The target is an HPt domain-containing protein from Spirochaetota.

Target sequence: MEHFDKIALIKRVKNNDSLLSKLIEIAKEDIPEDIKTLEIQFKNAEYSKMKETAHSIKGTGLNMSFDYLAEIALELEKINETEYNSIPELITSLKNEFALLLKEL

Starting antibody Fv, numbered sequentially along each chain: VH: EVQLVESGGGLVQPGGSLRLSCAASGFTVRDHAIHWVRQAPGKGLEWVGLILPKFGQIIYDPKFQDRATISADNSKNTAYLQMNSLRAEDTAVYYCARQADGSLAYWGQGTLVTVSS VL: DIQMTQSPSSLSASVGDRVTITCRASRDINDYLNWYQQKPGKAPKVLIYYADKLQEGVPSRFSGSGSGTDYTLTISSLQPEDFATYYCLQMYDPVLTFGQGTKVEIK

Co-folded model of the target and the binder:
């Protein structure tokens, strides 16, 4: 598992460089906005909405071949009430993963 | 029951290298962020970096990035900090700490590194 | 690279005094702020996380407040065992940074 499986993404967009560039720029803008939304939802104890935002981040991760981002988002999406005290750690992991991805994009 | 024990400190000459160990018990190193923090004598706390093996994350303070390597060996339940090109200002107590609940909740006792000619 | 500035650098207070220590971040850190206590020769101990959450086992005389860039640690009635150095830590940025510390001395 890699932070960014670039080969898989290139294959998914059928070597279309223009589409690849557009998708990367959209992800660079959407991911930090979604993480911020997720943080606000957590602070407001809006856990159902938080899980919907996590689902969206997971979708972006799978679409872009950001495998670790998708894995972290899946953990947030599936989190049980007895584990809610681990949500801050998972949010931190999302932010760290995005910072690592930016260095490769 | 969670414990962290640093080792590998001691006297090192300028320009030298060292590898510090952070042996963990009561939890699995793979599943938690392990941080390295140092403190020069009479000075404040300084964050060096972290590893979270589960998600392949290794992050450094940029001032250490070109001479520090953080790693983990899951079979030994141990994290490591390798420091190269040591200088006198690297003299410090080095701590490892485990992240929990949005903080550095568990700390080792520290290991002293002295860089002196 | 978020800078954390603590005030004051040191203070002297008597047992029973109310003590406040402030920490200012160079950017909004969205409550990702911890407070640590350190006694000589010992590792730091977390008191407060996420700006205002009291760590288990920490006395209720410790409290945290603030938001955005400005955060405060309050000791409501200083006790002899509170004689220590206190640090804030931001965990909002992937690169973590401590404040420079505040030494609390008993008069």
């Amino acid at each position: 598992m890699e932070h960014f499986d670039k080969i898989a993404l290139i294959k998914r967009v059928k070597n279309n460089d223009s589409l690849l560039s557009k998708l990367i720029e959209i992800a660079k803008e959407d991911i930090p906005e979604d993480i911020k939304t997720l943080e606000i939802q957590f602070k407001n104890a809006e856990y159902s909405k938080m899980k919907e935002t996590a689902h969206s981040i997971k979708g972006t991760g799978l679409n872009m071949s950001f495998d670790y981002l998708a894995e972290i988002a899946l953990e947030l999406e599936k989190i049980n009430e007895t584990e809610y005290n681990s949500i801050p750690e998972l949010i931190t992991s999302l932010k760290n993963e995005f910072a690592l991805l930016l260095k490769e994009l | 029951e969670v414990q962290l024990v640093e080792s590998g400190g001691g006297l090192v000459q300028p320009g030298g290298s060292l590898r510090l160990s952070c042996a963990a018990s009561g939890f699995t190193v793979r599943d938690h962020a392990i941080h390295w923090v140092r403190q020069a004598p009479g000075k404040g706390l300084e964050w060096v970096g972290l590893i979270l093996p589960k998600f392949g994350q290794i992050i450094y303070d940029p001032k250490f990035q070109d001479r520090a390597t953080i790693s983990a060996d899951n079979s030994k339940n141990t994290a490591y900090l390798q420091m190269n090109s040591l200088r006198a200002e690297d003299t410090a107590v080095y701590y490892c700490a485990r992240q929990a609940d949005g903080s550095l909740a568990y700390w080792g006792q520290g290991t002293l590194v002295t860089v002196s000619s | 690279d978020i800078q954390m500035t603590q005030s004051p650098s040191s203070l002297s207070a008597s047992v029973g005094d109310r003590v406040t220590i402030t920490c200012r971040a160079s950017r909004d850190i969205n409550d990702y702020l911890n407070w640590y206590q350190q006694k000589p020769g010992k590792a730091p101990k977390v008191l407060i996380y996420y700006a205002d959450k009291l760590q288990e086992g920490v006395p209720s005389r410790f409290s945290g407040s603030g938001s955005g860039t400005d955060y405060t640690l309050t000791i409501s009635s200083l006790q002899p065992e509170d004689f220590a150095t206190y640090y804030c830590l931001q965990m909002y940025d992937p690169v973590l940074t401590f404040g420079q510390g505040t030494k609390v001395e008993i008069k």

All structures and outcomes here come from computational prediction, so real binding may differ.

The first mutant carries VH F55L, replacing a ring that rests against the target's Tyr68, Glu71, Ile72, Glu75 and Ser93. It is a far poorer predicted binder than the starting design, which remains the incumbent. No reliable pose emerges. Leucine is also hydrophobic, but probably cannot cover this patch as a broad aromatic ring does.

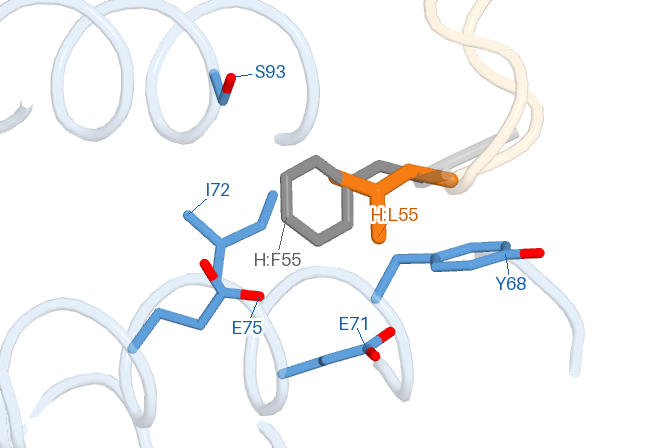
VH F55L on the incumbent's pose near target Tyr68, Ile72 and Ser93, with the old side chain gray, the new one orange and target residues blue. Dashes in these pictures mark polar contacts in a single prediction; the text follows the consensus of the predictions, so the two can differ.

In VH G56N+A100S, both original residues make backbone hydrogen bonds, Gly56 to the target's His3 and Ala100 to its Glu89. This is a better predicted binder and becomes the incumbent. VH Asn56 keeps its bond and adds packing against target Tyr68, while VH Ser100 only grazes Glu89. The added packing may explain the gain, though the edits are not separated.

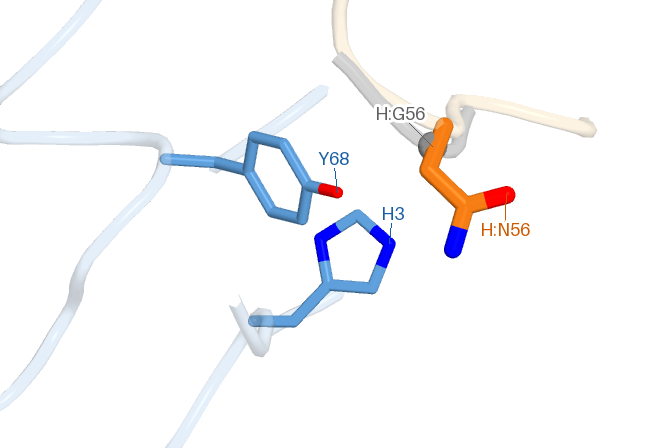
VH G56N beside target His3 and Tyr68.

VH F55Y+N56G alters the ring, which now also reaches target Leu90, and removes the asparagine lying against target Tyr68. The result is a poorer predicted binder. VH Tyr55 hydrogen-bonds to Glu75 but loses Leu90, and VH Gly56 retains only the bond to His3. Lost packing at either position could be responsible.

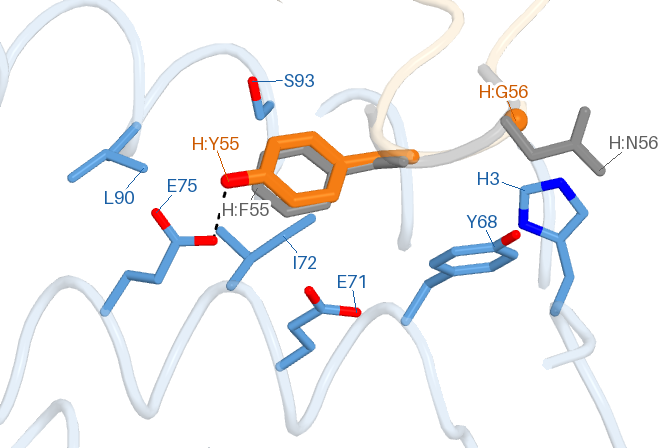
VH F55Y+N56G among target His3, Tyr68, Glu75 and Leu90.

VH Q57Y replaces a glutamine that hydrogen-bonds to the target's Ser93 backbone and Glu97, and packs against Ser93 and Leu100. A far poorer predicted binder results, with no trustworthy pose. A rigid ring probably cannot reproduce the bonds made by the slender, flexible amide side chain.

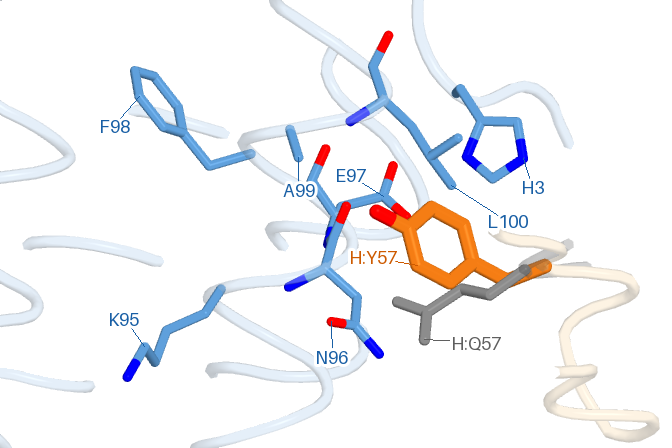
VH Q57Y on the incumbent's pose near target Asn96, Glu97 and Leu100.

Next comes VH L50I+D101E. Leu50 only brushes the target's Asn96, and Asp101 bonds through its backbone to the target's Glu89. The mutant is a comparable predicted binder, so the incumbent stays. VH Ile50 remains marginal, while VH Glu101 trades the bond for packing on target Asn85, perhaps an even exchange.

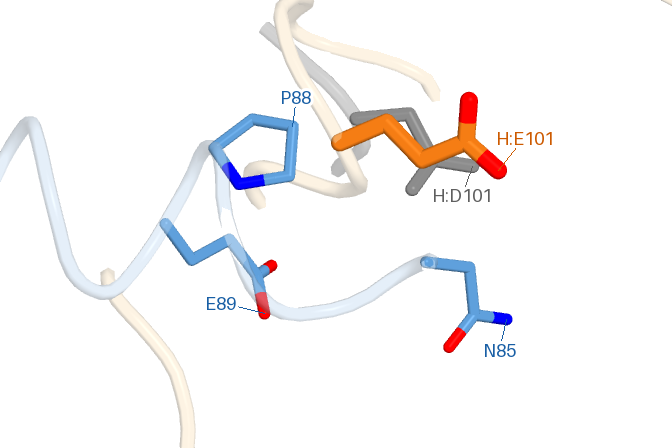
VH D101E near target Asn85, Pro88 and Glu89.

VH N56E+Q57E puts acids in place of two amides, one touching target His3 and Tyr68, the other Ser93, Glu97 and Leu100. This pair makes a much poorer predicted binder, and its placement is uncertain. Glutamate at VH 57 would lose the amide's hydrogen-bond donor and could repel target Glu97, although the neighboring edit may also contribute.

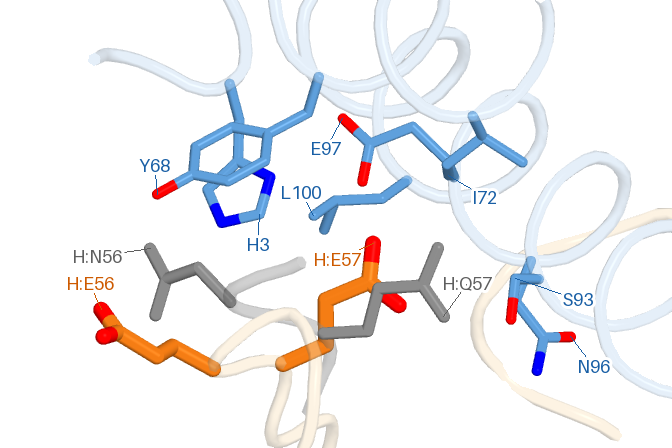
VH N56E+Q57E near target His3, Tyr68, Ser93 and Glu97.

VH A33F+D101T changes an alanine with no stable target contact and the aspartate whose backbone binds target Glu89. The incumbent gives way to this mutant, a better predicted binder. VH Phe33 packs against the target's Glu89, Thr92 and Ser93, and VH Thr101 preserves the backbone bond. The ring plausibly fills empty space, while threonine removes a negative charge near Glu89. Either could help.

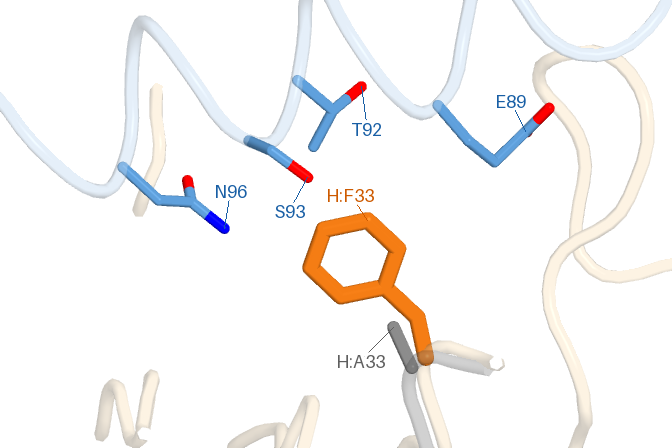
VH A33F against target Glu89, Thr92, Ser93 and Asn96.

With VH L50I+S100T, both original residues make only glancing contact, Leu50 with target Asn96 and Ser100 with target Glu89. The mutant is a far poorer predicted binder, lacking any dependable pose. Such faint contacts do not explain this. Since L50I was tolerated earlier, the branched VH Thr100 may disturb its loop, but isoleucine might also fit less well now that VH Phe33 is present.

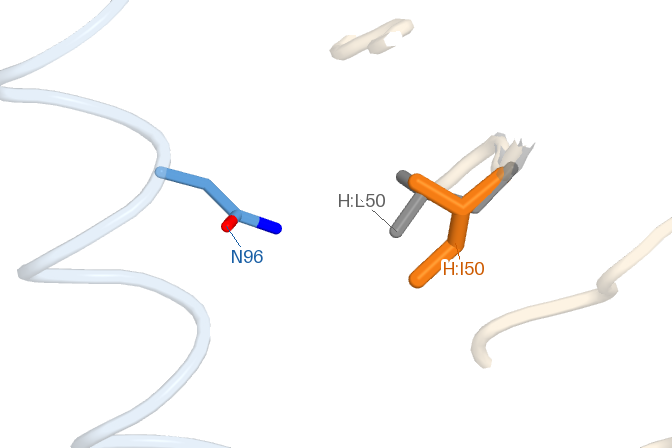
VH L50I on the incumbent's pose near target Asn96.

VL P94T replaces a proline that sits against the target's Asn96 and Ala99. This single edit yields a much poorer predicted binder. Threonine keeps Asn96 but loses Ala99, and VH Gln57 shifts its contacts as well. Proline probably provides both a compact nonpolar surface and a backbone constraint that positions the loop.

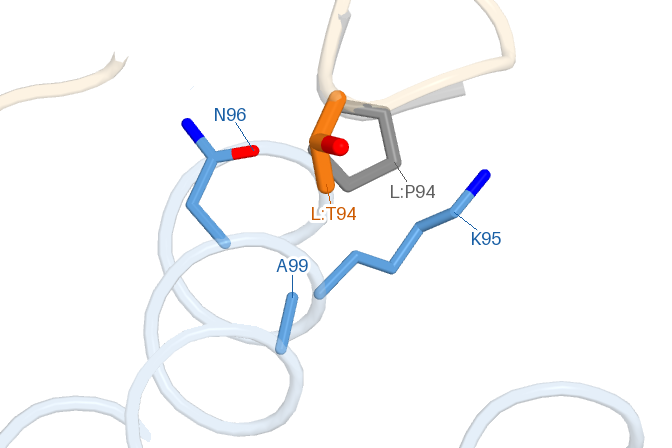
VL P94T near target Lys95, Asn96 and Ala99.

VH L52H changes a leucine that scarcely reaches the target's Ser93. It gives a better predicted binder and is carried forward. Histidine is just as marginal a contact, so direct interactions do not explain the gain. VH Phe55 recovers packing on target Leu90 that had lapsed with A33F+D101T, while VH Gln57 loses a bond to Asn96, suggesting a small resettling of the loop.

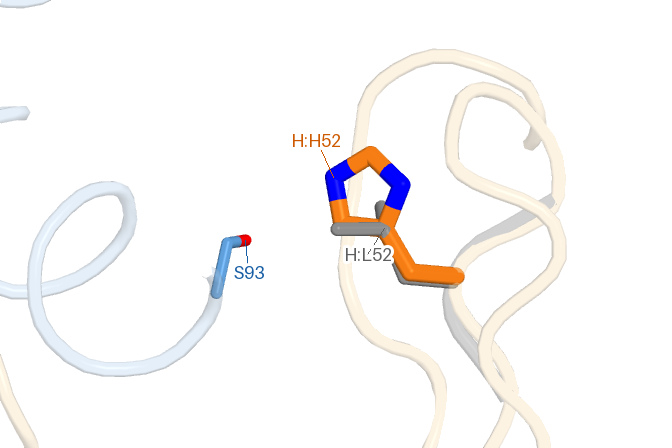
VH L52H beside target Ser93.

In VL N30D, the original asparagine lightly touches the target's Glu39 and Lys43. The mutant is a poorer predicted binder. VL Asp30 forms a salt bridge with Lys43, but sits close to the like-charged Glu39, and VL Asp31 loses its own bridge to Lys43. The edit seems to relocate a salt bridge at the cost of repulsion.

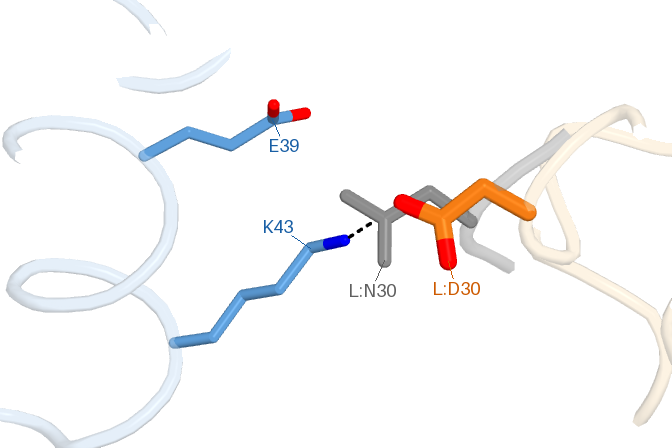
VL N30D near target Glu39 and Lys43.

VH F55Y now appears alone, changing the ring that contacts target Glu71, Ile72, Glu75, Leu90 and Ser93. As a predicted binder it is about level with the incumbent, which is retained. Tyrosine gives up Leu90 but gains Tyr68 packing and a hydrogen bond to Glu75. Either ring seems to serve, pointing to N56G as the likelier cause of the earlier F55Y+N56G decline, though the background differs.

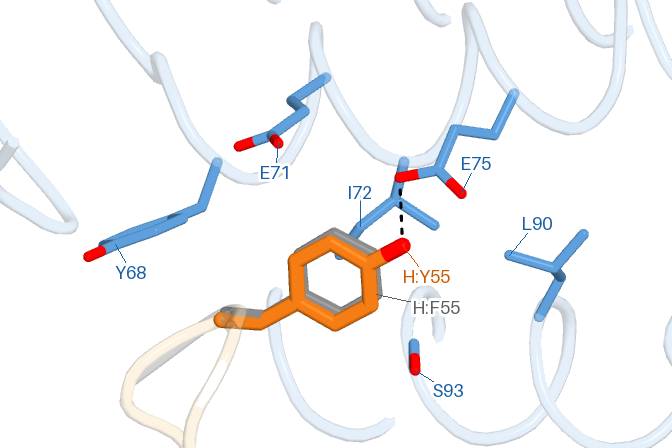
VH F55Y among target Tyr68, Glu71, Ile72, Glu75, Leu90 and Ser93.

VH F33V+N56G shrinks the ring lying on target Glu89, Thr92 and Ser93, and removes the side chain touching target Tyr68. What emerges is a far poorer predicted binder. VH Val33 makes no stable contact and VH Gly56 keeps only its bond to His3. A new hydrogen bond from VH His52 to Ser93 apparently cannot offset the loss of both packing surfaces.

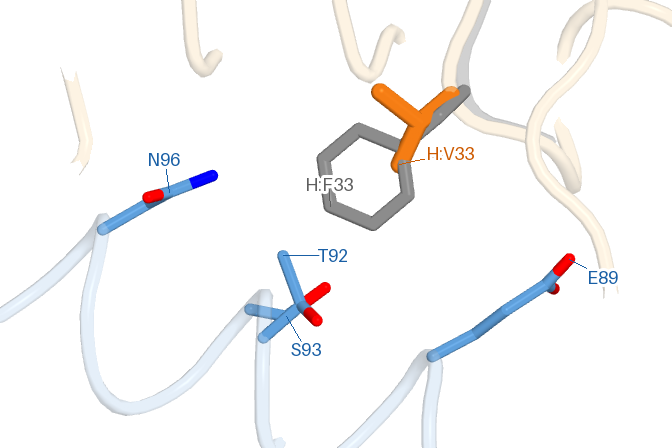
VH F33V near target Glu89, Thr92, Ser93 and Asn96.

VH H52Q swaps out the histidine that skims target Ser93. The mutant is neither a better nor a poorer predicted binder, and histidine stays. Glutamine makes similarly faint contact, while VL Tyr50 picks up target Pro88. With both outdoing leucine, polarity may matter more here than a ring.

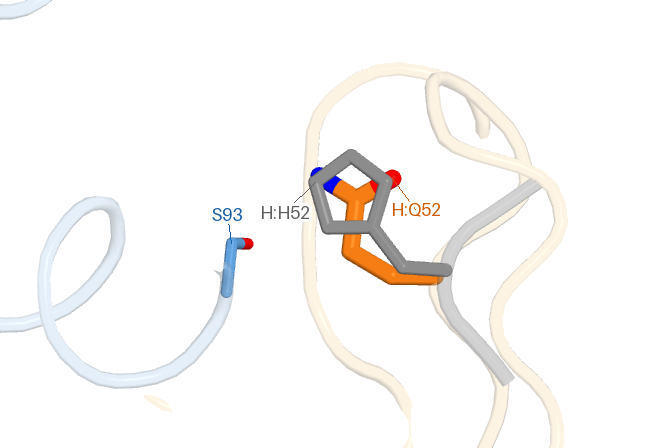
VH H52Q beside target Ser93.

VH Q57K+G102N replaces the glutamine engaging target Ser93, Glu97 and Leu100, along with a glycine whose backbone binds target Glu89. It is a far poorer predicted binder, with no convincing pose. Lysine could in principle pair with Glu97, yet may miss the amide's bonding geometry, and asparagine may crowd a loop that needs glycine. The two effects cannot be separated.

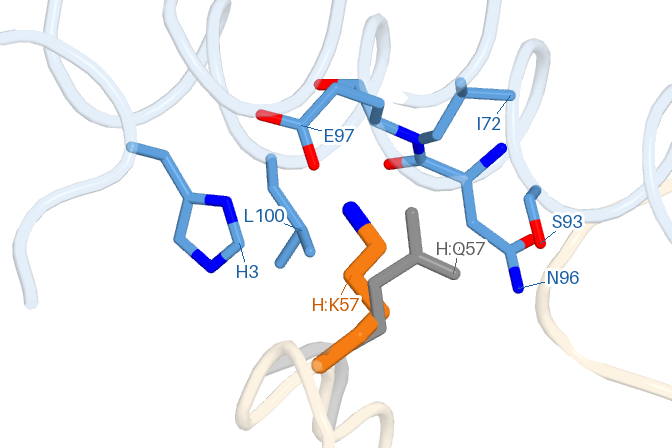
VH Q57K on the incumbent's pose near target Ser93, Glu97 and Leu100.

The best design overall carries VH A33F+L52H+G56N+A100S+D101T with VL unchanged. It is a far better predicted binder than the start, and its interface is modelled with confidence.

Its sequence is: VH: EVQLVESGGGLVQPGGSLRLSCAASGFTVRDHFIHWVRQAPGKGLEWVGLIHPKFNQIIYDPKFQDRATISADNSKNTAYLQMNSLRAEDTAVYYCARQSTGSLAYWGQGTLVTVSS VL: DIQMTQSPSSLSASVGDRVTITCRASRDINDYLNWYQQKPGKAPKVLIYYADKLQEGVPSRFSGSGSGTDYTLTISSLQPEDFATYYCLQMYDPVLTFGQGTKVEIK

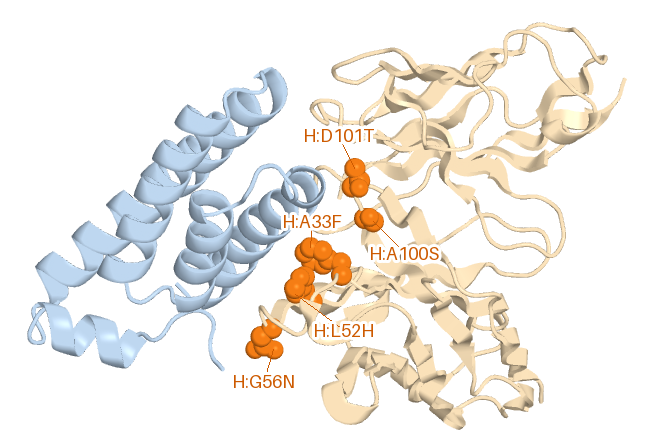
The whole final complex, with the target pale blue, the binder pale orange and side chains that differ from the start as orange spheres.

Against this target, the predictions favor broad packing on its helices, supported by well-placed polar groups. VH 55 calls for an aromatic ring, phenylalanine or tyrosine, over the target's Glu71, Ile72 and Ser93, with VH Lys54 pairing with Glu75. The best designs also have VH Phe33 covering Glu89, Thr92 and Ser93, and VH Asn56 against Tyr68. VH 57 appears to need glutamine, since every mutant replacing it fares far worse, though only tyrosine is tried alone. VH 52 prefers histidine or glutamine to leucine.

Target Glu89 is held by VH Gln99 and the backbones of VH Thr101 and Gly102, and VH 101 accepts several side chains. VL Pro94 supplies compact packing on target Asn96 and Ala99, while VL Asp31 pairs with Lys43. The predictions argue against shrinking VH 33, 55 or 56, replacing VL Pro94 with threonine, or adding an acid beside the target's Glu39. More tentatively, they disfavor charged residues at VH 57 and extra bulk at VH 100 or 102.